Reshaping a minibinder for Sjogrens syndrome scleroderma autoantigen 1

The target is the protein annotated as Sjogrens syndrome scleroderma autoantigen 1 from Candidatus Bathyarchaeota, or possibly one domain of it. Its binding site takes in a largely hydrophobic face of the first helix, a long loop, the edge of a strand and part of a later helix.

Target sequence: MSQEKNEEQHIKRMADMLRQGATLTELACPACASPIFRLRSGGLWCAKCEKKVIIVKEGEDPSKITGSIVLENLEATLLAKIQEIQNKMEHEQNMEELQKLGTVLSGLLENLEKIRKTKRA

The binder has 74 residues and meets this site with two helices, a strand and the connecting loops.

Starting binder: MSLKKAKKIIKKGLKLMKKREKKIKKYKKGKITAYMEGPNGPEPPKSFSEEEVEKMIKKNRSIIVALIEELLNQ

This is the structural model for those sequences.
Amino acid sequence: MSQEKNEEQHIKRMADMLRQGATLTELACPACASPIFRLRSGGLWCAKCEKKVIIVKEGEDPSKITGSIVLENLEATLLAKIQEIQNKMEHEQNMEELQKLGTVLSGLLENLEKIRKTKRA
Amino acid sequence: MSLKKAKKIIKKGLKLMKKREKKIKKYKKGKITAYMEGPNGPEPPKSFSEEEVEKMIKKNRSIIVALIEELLNQ
Repeated sequence: MSQEKNEEQHIKRMADMLRQGATLTELACPACASPIFRLRSGGLWCAKCEKKVIIVKEGEDPSKITGSIVLENLEATLLAKIQEIQNKMEHEQNMEELQKLGTVLSGLLENLEKIRKTKRA
Repeated sequence: MSLKKAKKIIKKGLKLMKKREKKIKKYKKGKITAYMEGPNGPEPPKSFSEEEVEKMIKKNRSIIVALIEELLNQ
């Protein structure tokens, strides 16, 4: 009985994800068989397990899974640092320091672009 | 919700259910195409027996029907 109510909660959560812009993929979660969603960020997500899913092509070396996780973590770190620099720029009154912050931001944005290109390759 | 919109949701859901069952049947071949992310990196993939695959197909079908119903209640 409580498992059935948990399944209803998961269905409502899944419907909310669809309403918010996630799309339903052809994949099923290997742990629970629930539908896997594609988030707006491009990542794959199991709403029931609340975990990210990573695609490995047939015959590929499993060590590429570790590399993908490293790239995802690095992207998240860069996004957080970009927000940090934006906040500092917003409160900075010294034009010399503001210029230094702008240079850091440009470098972070370039690194973010390189990571996203690497994830697509 | 218009009748045209409701028909589109149902048609899309049924088409997707057929595609997903086809994908789940490939799990019988012992190939695993997706890994779950865990706190210590990717979790090990699970092998699926024929019986487990049949349960996955039934569960996937049930979840998609429930999703269609939930979406139509808008």

All structures and changes in binding described here come from computation, not from measurement. Every mutation is in the binder, and each mutant is compared with the baseline, the best design up to that point.

Mutant 1. With Glu43 changed to Leu, the complex is predicted to hold together about as before. Glu43 sits in a binder loop and forms a salt bridge with the target's Lys51, whereas leucine finds no lasting partner. The bridge seems to be worth little, as is common for charge pairs exposed to water. The starting design remains the baseline.

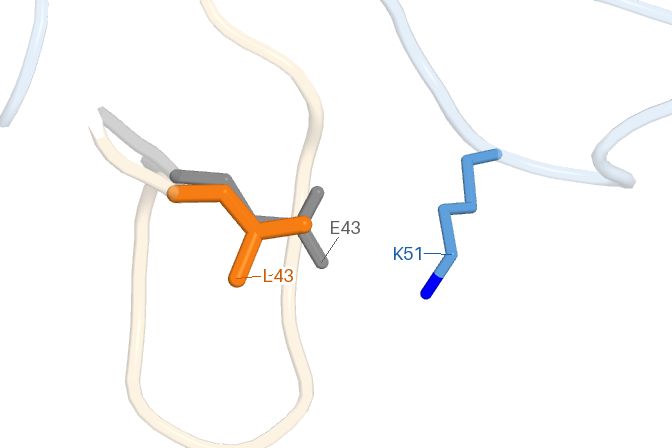
Glu43 to Leu beside the target's Lys51, with the old side chain in gray, the new one in orange and the target in blue. Here and below, any dashes link polar atoms that lie close in one sampled model; the description keeps to bonds found in a majority of the models.

Mutant 2. The thing to know about Lys59 to Arg with Leu71 to Pro is that the pair greatly weakens the predicted interaction. In the binder's second helix, Lys59 forms a salt bridge with target Glu7, and Leu71 rests against target Ala15. The mutant cannot be placed reliably, so its contacts are unknown. Proline's tendency to disrupt helices makes it the likelier culprit, but neither mutation is tested alone. Both are dropped.

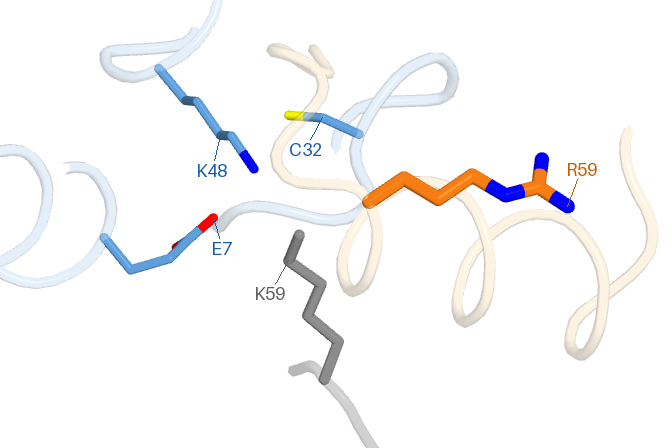
Lys59 to Arg, overlaid on the earlier design's pose, with target Glu7, Cys32 and Lys48.

Mutant 3. The model suggests that Ile64 to Tyr with Glu70 to Leu leaves affinity higher than before. Both lie in the second helix. Leu70 meets the same target residues as the glutamate, Ile11, Lys12 and Ala15, and may suit this mostly nonpolar patch better. Tyr64 grazes target Leu24, where isoleucine had no consistent contact, and binder Leu67 gains contact with target Ile11. Either mutation could be responsible, and both enter the baseline.

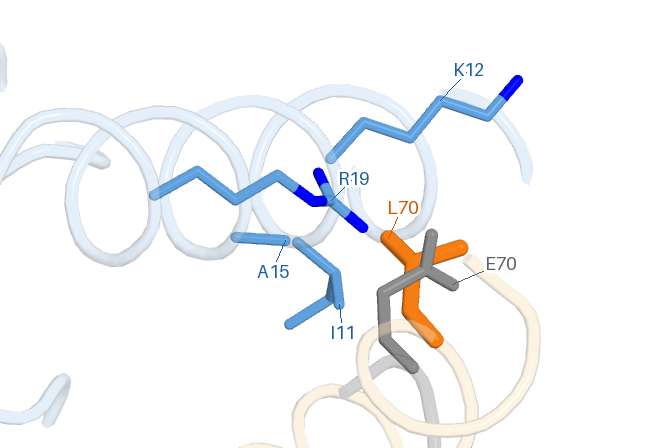
Glu70 to Leu among target Ile11, Lys12, Ala15 and Arg19.

Mutant 4. Think of Lys59 to Met with Leu67 to Trp as a large downgrade to predicted binding. Methionine gives up the salt bridge to target Glu7. Further along the second helix, Leu67 nestles among target Ile11, Met14, Ala15 and Leu18, while tryptophan keeps only Leu18 and adds Leu24. The large ring may not fit against the target helix, though the lost charge could also matter. The baseline stands.

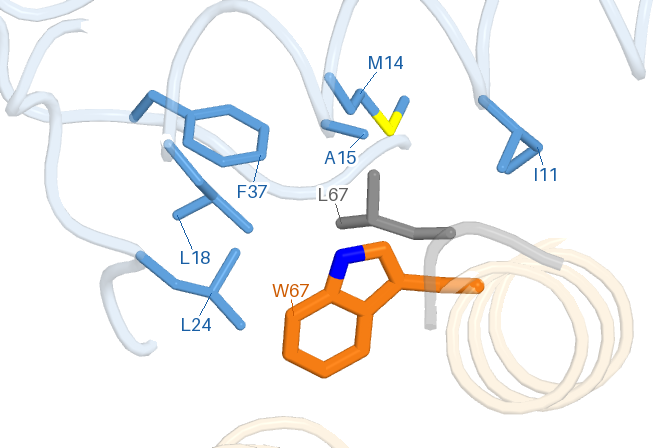
Leu67 to Trp with target Ile11, Met14, Ala15, Leu18, Leu24 and Phe37.

Mutant 5. After Ile63 to Met and Leu70 to Lys, the modelled complex is about as stable as before. Met63, in the second helix, keeps target Ile11 and Ser34 but trades Met14 and Pro35 for Lys48. Lys70 retains leucine's contacts, probably through the hydrocarbon part of its side chain, and adds a backbone hydrogen bond to target Arg19. Neither mutation is kept.

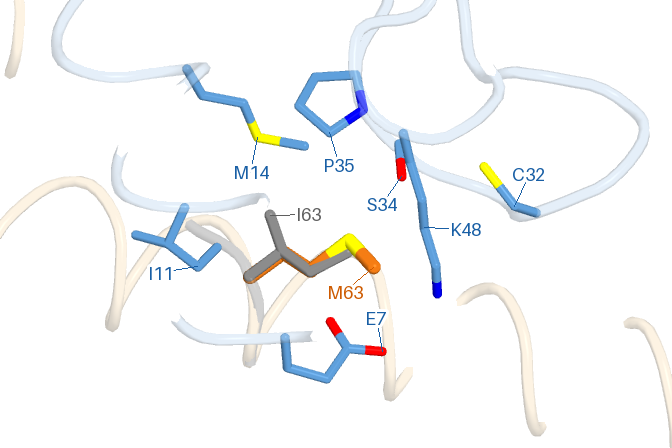
Ile63 to Met with target residues including Ile11, Met14, Ser34, Pro35 and Lys48.

Mutant 6. The thing to know about Lys23 to Leu with Glu37 to Ile is that they leave the predicted interaction essentially alone. In the first helix, Leu23 stays against target Glu26 but loses Leu27. On the binder's strand, Ile37 preserves the backbone hydrogen bond to target Lys52 and also reaches Ile54 and Ile69. The added nonpolar contact brings no evident net benefit, and the baseline is unchanged.

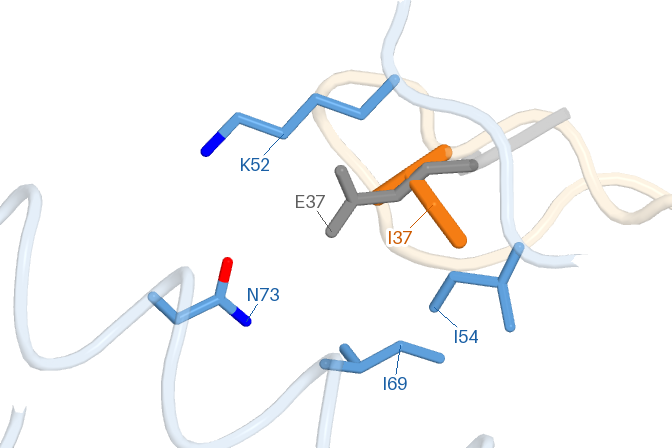
Glu37 to Ile with target Lys52, Ile54, Ile69 and Asn73.

Mutant 7. The model suggests that Gly13 to Tyr with Pro45 to Ala leaves affinity far lower than before. Gly13, in the first helix, only brushes target Leu24, as the loop residue Pro45 does target Pro30. No dependable arrangement of the mutant complex emerges. There may be no room for a ring in place of glycine, or the loop may need proline's stiffness. Both mutations are discarded.

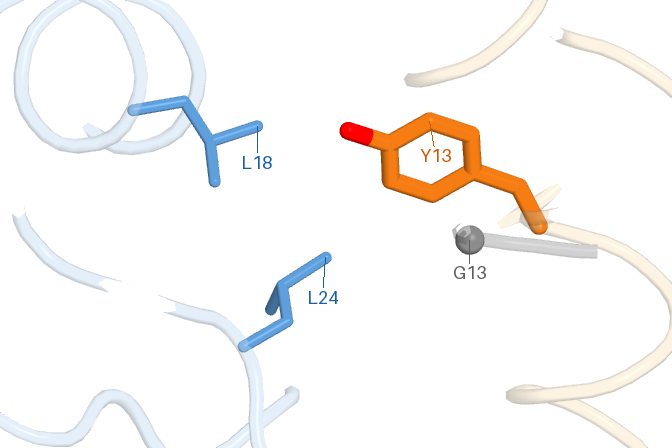
Gly13 to Tyr near target Leu18 and Leu24.

Mutant 8. Think of Pro42 to Val with Leu71 to Glu as a severe downgrade to computed binding. In the baseline, the loop residue Pro42 lies against target Ile65 and Ile69, and Leu71 against target Ala15 and Leu18. The mutant's position is too uncertain to read contacts from. A charge on that hydrophobic patch is a plausible cause, although valine may contribute. Neither is carried forward.

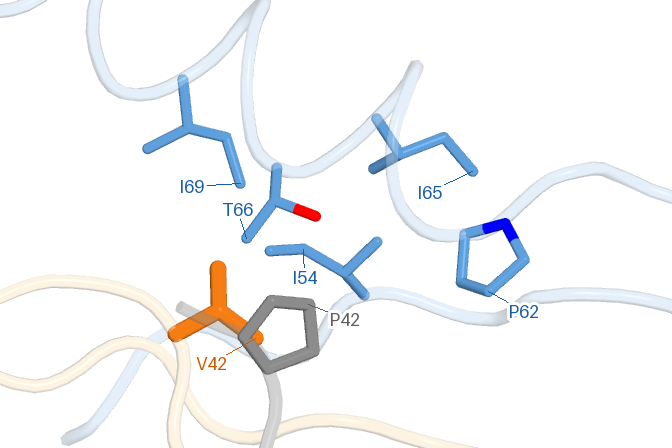
Pro42 to Val with target Ile54, Pro62, Ile65, Thr66 and Ile69.

Mutant 9. With Met36 to Gln and Glu37 to Tyr, the complex is expected to stay much as it was. Gln36 keeps target Cys29, Cys49 and Lys51 but lets go of Pro30 and Val53. Tyr37 maintains the backbone pairing with target Lys52, and also touches Ile69 and hydrogen bonds to its backbone. This strand may tolerate substitutions because it pairs through its main chain. The baseline stays.

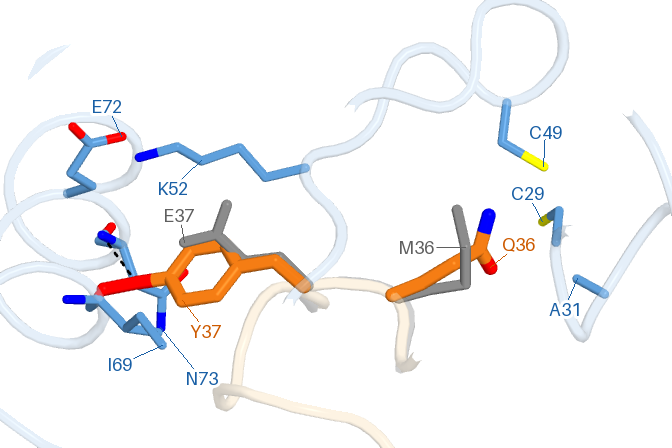
Met36 to Gln and Glu37 to Tyr with target residues including Cys29, Cys49, Lys52 and Ile69.

Mutant 10. The thing to know about Tyr27 to Thr is that it weakens the modelled interaction. From the first helix, tyrosine hydrogen bonds to the backbone of target Ala28 and leans on Pro30. Threonine does neither, presumably because it is too short. The contacts of binder Glu43 with target Lys51 and binder Ile63 with target Ile11 also disappear. This lone mutation gives direct evidence for Tyr27, which is retained.

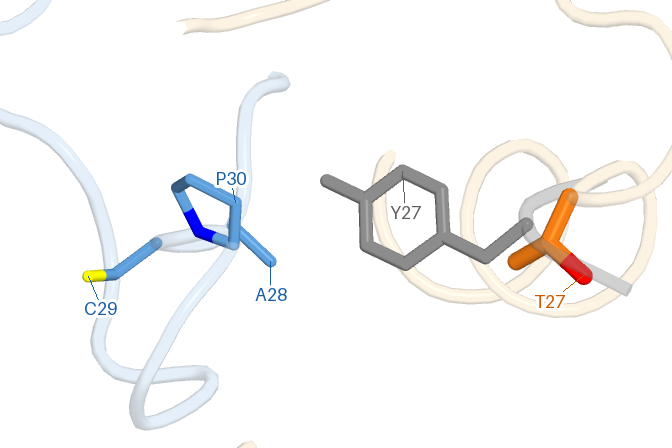
Tyr27 to Thr beside target Ala28, Cys29 and Pro30.

Mutant 11. The model suggests that Ala66 to Thr with Leu71 to Glu leaves affinity much lower. Ala66, in the second helix, sits against target Ile11, and Leu71 covers target Ala15 and Leu18. The mutant has no trustworthy placement and is set aside. Threonine could crowd its neighbour, but every mutant so far that replaces Leu71 fares badly, which points toward that leucine without isolating it.

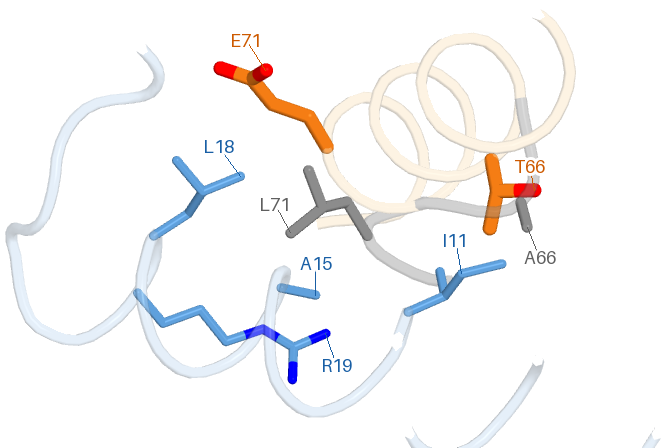
Ala66 to Thr and Leu71 to Glu with target Ile11, Ala15, Leu18 and Arg19.

Mutant 12. Think of Lys31 to Asn with Thr33 to Leu as neutral for predicted binding. The loop residue Lys31 forms a salt bridge with target Glu58, which asparagine only skims. On the strand, Leu33 makes the same backbone hydrogen bond to target Val56 as threonine. Once more a salt bridge appears dispensable while the strand pairing survives. Neither mutation is adopted.

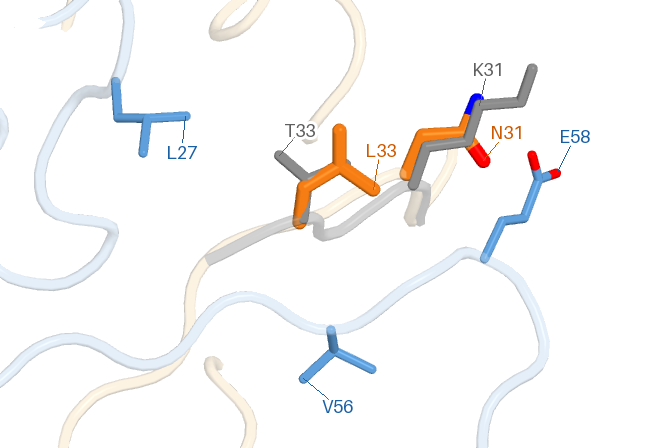
Thr33 to Leu and Lys31 to Asn with target Leu27, Val56 and Glu58.

Mutant 13. Owing to Pro42 to Phe, the complex is predicted to strengthen. Proline touches target Ile65 and Ile69, while phenylalanine keeps Ile69 and exchanges Ile65 for Lys52 and Ile54. The ring probably fills space between the target's strand and helix. Binder Lys31 and Glu37 gain hydrogen bonds to the backbone of target Glu58 and Lys52, respectively, although binder Glu43 loses its salt bridge. Phe42 joins the baseline.

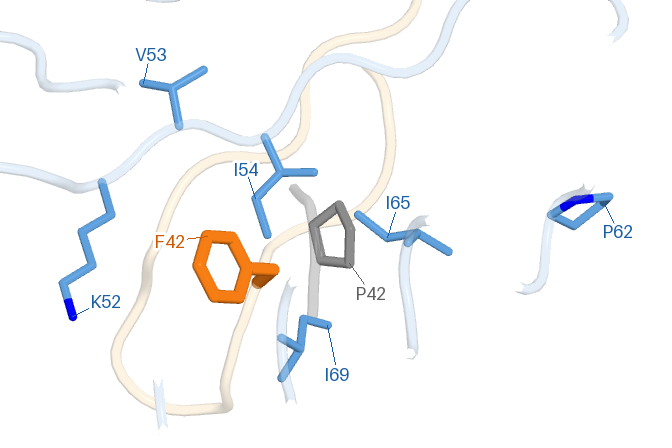
Pro42 to Phe among target Lys52, Val53, Ile54, Pro62, Ile65 and Ile69.

Mutant 14. The thing to know about Arg20 to Asp with Phe42 to Tyr is that the pair weakens the computed interaction. Arg20, in the first helix, hydrogen bonds to the backbone of target Thr25 and lies across Glu26, Leu27, Ala28 and Pro35. Aspartate scarcely reaches Ala28 and may be repelled by Glu26. Tyr42 keeps target Lys52 and Ile54, loses Ile69 and gains a backbone hydrogen bond to Asn73. The two effects cannot be separated, and both mutations are dropped.

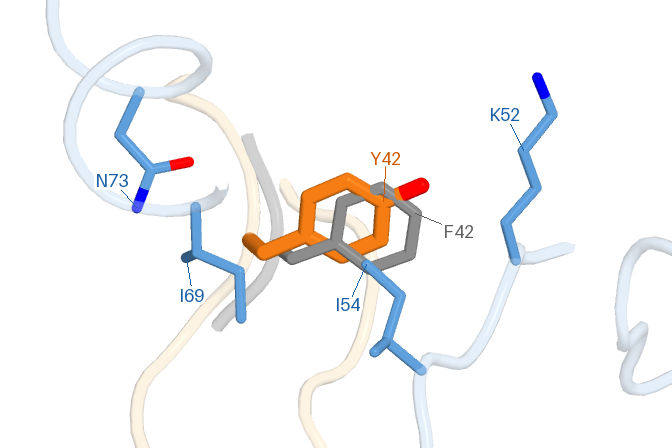
Phe42 to Tyr, with the old binder overlaid on the new pose, beside target Lys52, Ile54, Ile69 and Asn73.

Mutant 15. The model suggests that Leu70 to Met leaves affinity about where it was. Methionine covers target Ile11, Lys12 and Ala15 just as leucine does. The two are similar in size and both nonpolar, so this patch apparently has little reason to prefer one. Leu70 stays.

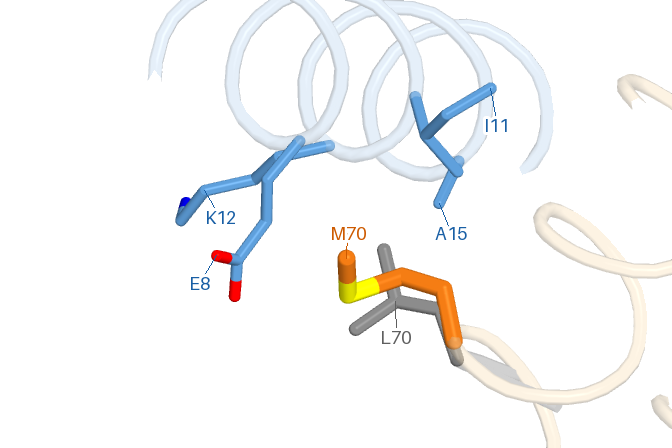
Leu70 to Met with target Glu8, Ile11, Lys12 and Ala15.

Mutant 16. Think of Arg20 to Ser with Lys23 to Asn as an upgrade to predicted binding. Serine gives up arginine's hydrogen bond and makes only glancing contact with the target loop. Asn23 swaps a salt bridge with target Glu26 for a hydrogen bond to its backbone and settles against Leu27, while binder Lys19 takes over the bridge. Binder Ile32 and Phe42 also gain contact with target Lys57 and Val53, respectively. Shorter side chains may let the first helix sit more comfortably, but other contacts are lost, so the explanation is incomplete. Both mutations are kept.

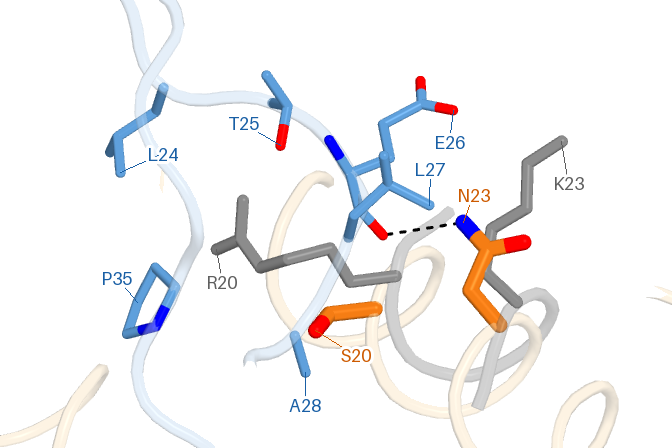
Arg20 to Ser and Lys23 to Asn with target Leu24, Thr25, Glu26, Leu27, Ala28 and Pro35.

Mutant 16 is the best design overall, with a confidently modelled interface and far better predicted binding than the start. It carries Arg20 to Ser, Lys23 to Asn, Pro42 to Phe, Ile64 to Tyr and Glu70 to Leu.

Final binder: MSLKKAKKIIKKGLKLMKKSEKNIKKYKKGKITAYMEGPNGFEPPKSFSEEEVEKMIKKNRSIYVALIELLLNQ

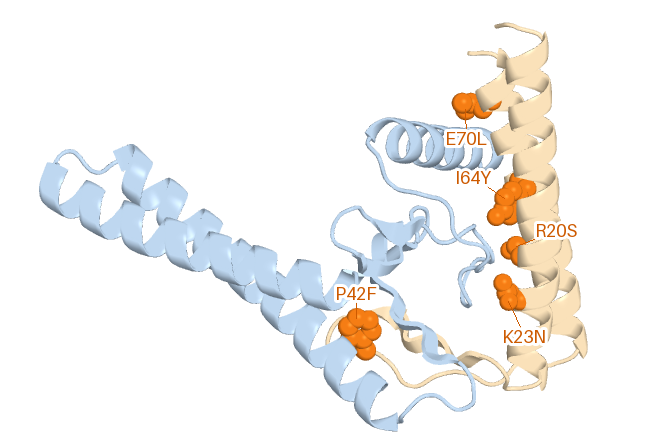
The whole final complex, with the target in pale blue, the binder in pale orange and side chains that differ from the start as orange spheres.

Against the target's first helix, the predictions favor a nonpolar binder face of modest bulk: Ile63, Ala66, Leu67 and Leu70, with Tyr64 nearby on target Pro35. Position 70 is forgiving, accepting methionine and, alongside Met63, lysine. Leu71 is safest left alone, even though it is not among the final design's steady contacts.

Along the target loop, they favor the long reach of binder Tyr27 and the small polar pair Ser20 and Asn23, with the tyrosine and asparagine bonding to the target's backbone. At the target strand, they favor main-chain pairing through binder positions 33, 35 and 37, where the side chains at 33 and 37 can vary, plus a hydrophobic ring at 42 reaching target Ile54 and Ile69. The salt bridges from binder positions 31 and 43 appear optional.

The predictions argue against shortening binder Tyr27 to threonine. They also caution against proline or glutamate at 71, tryptophan at 67, tyrosine at 13 and aspartate at 20, although each of these is seen only alongside a second mutation that may share the blame.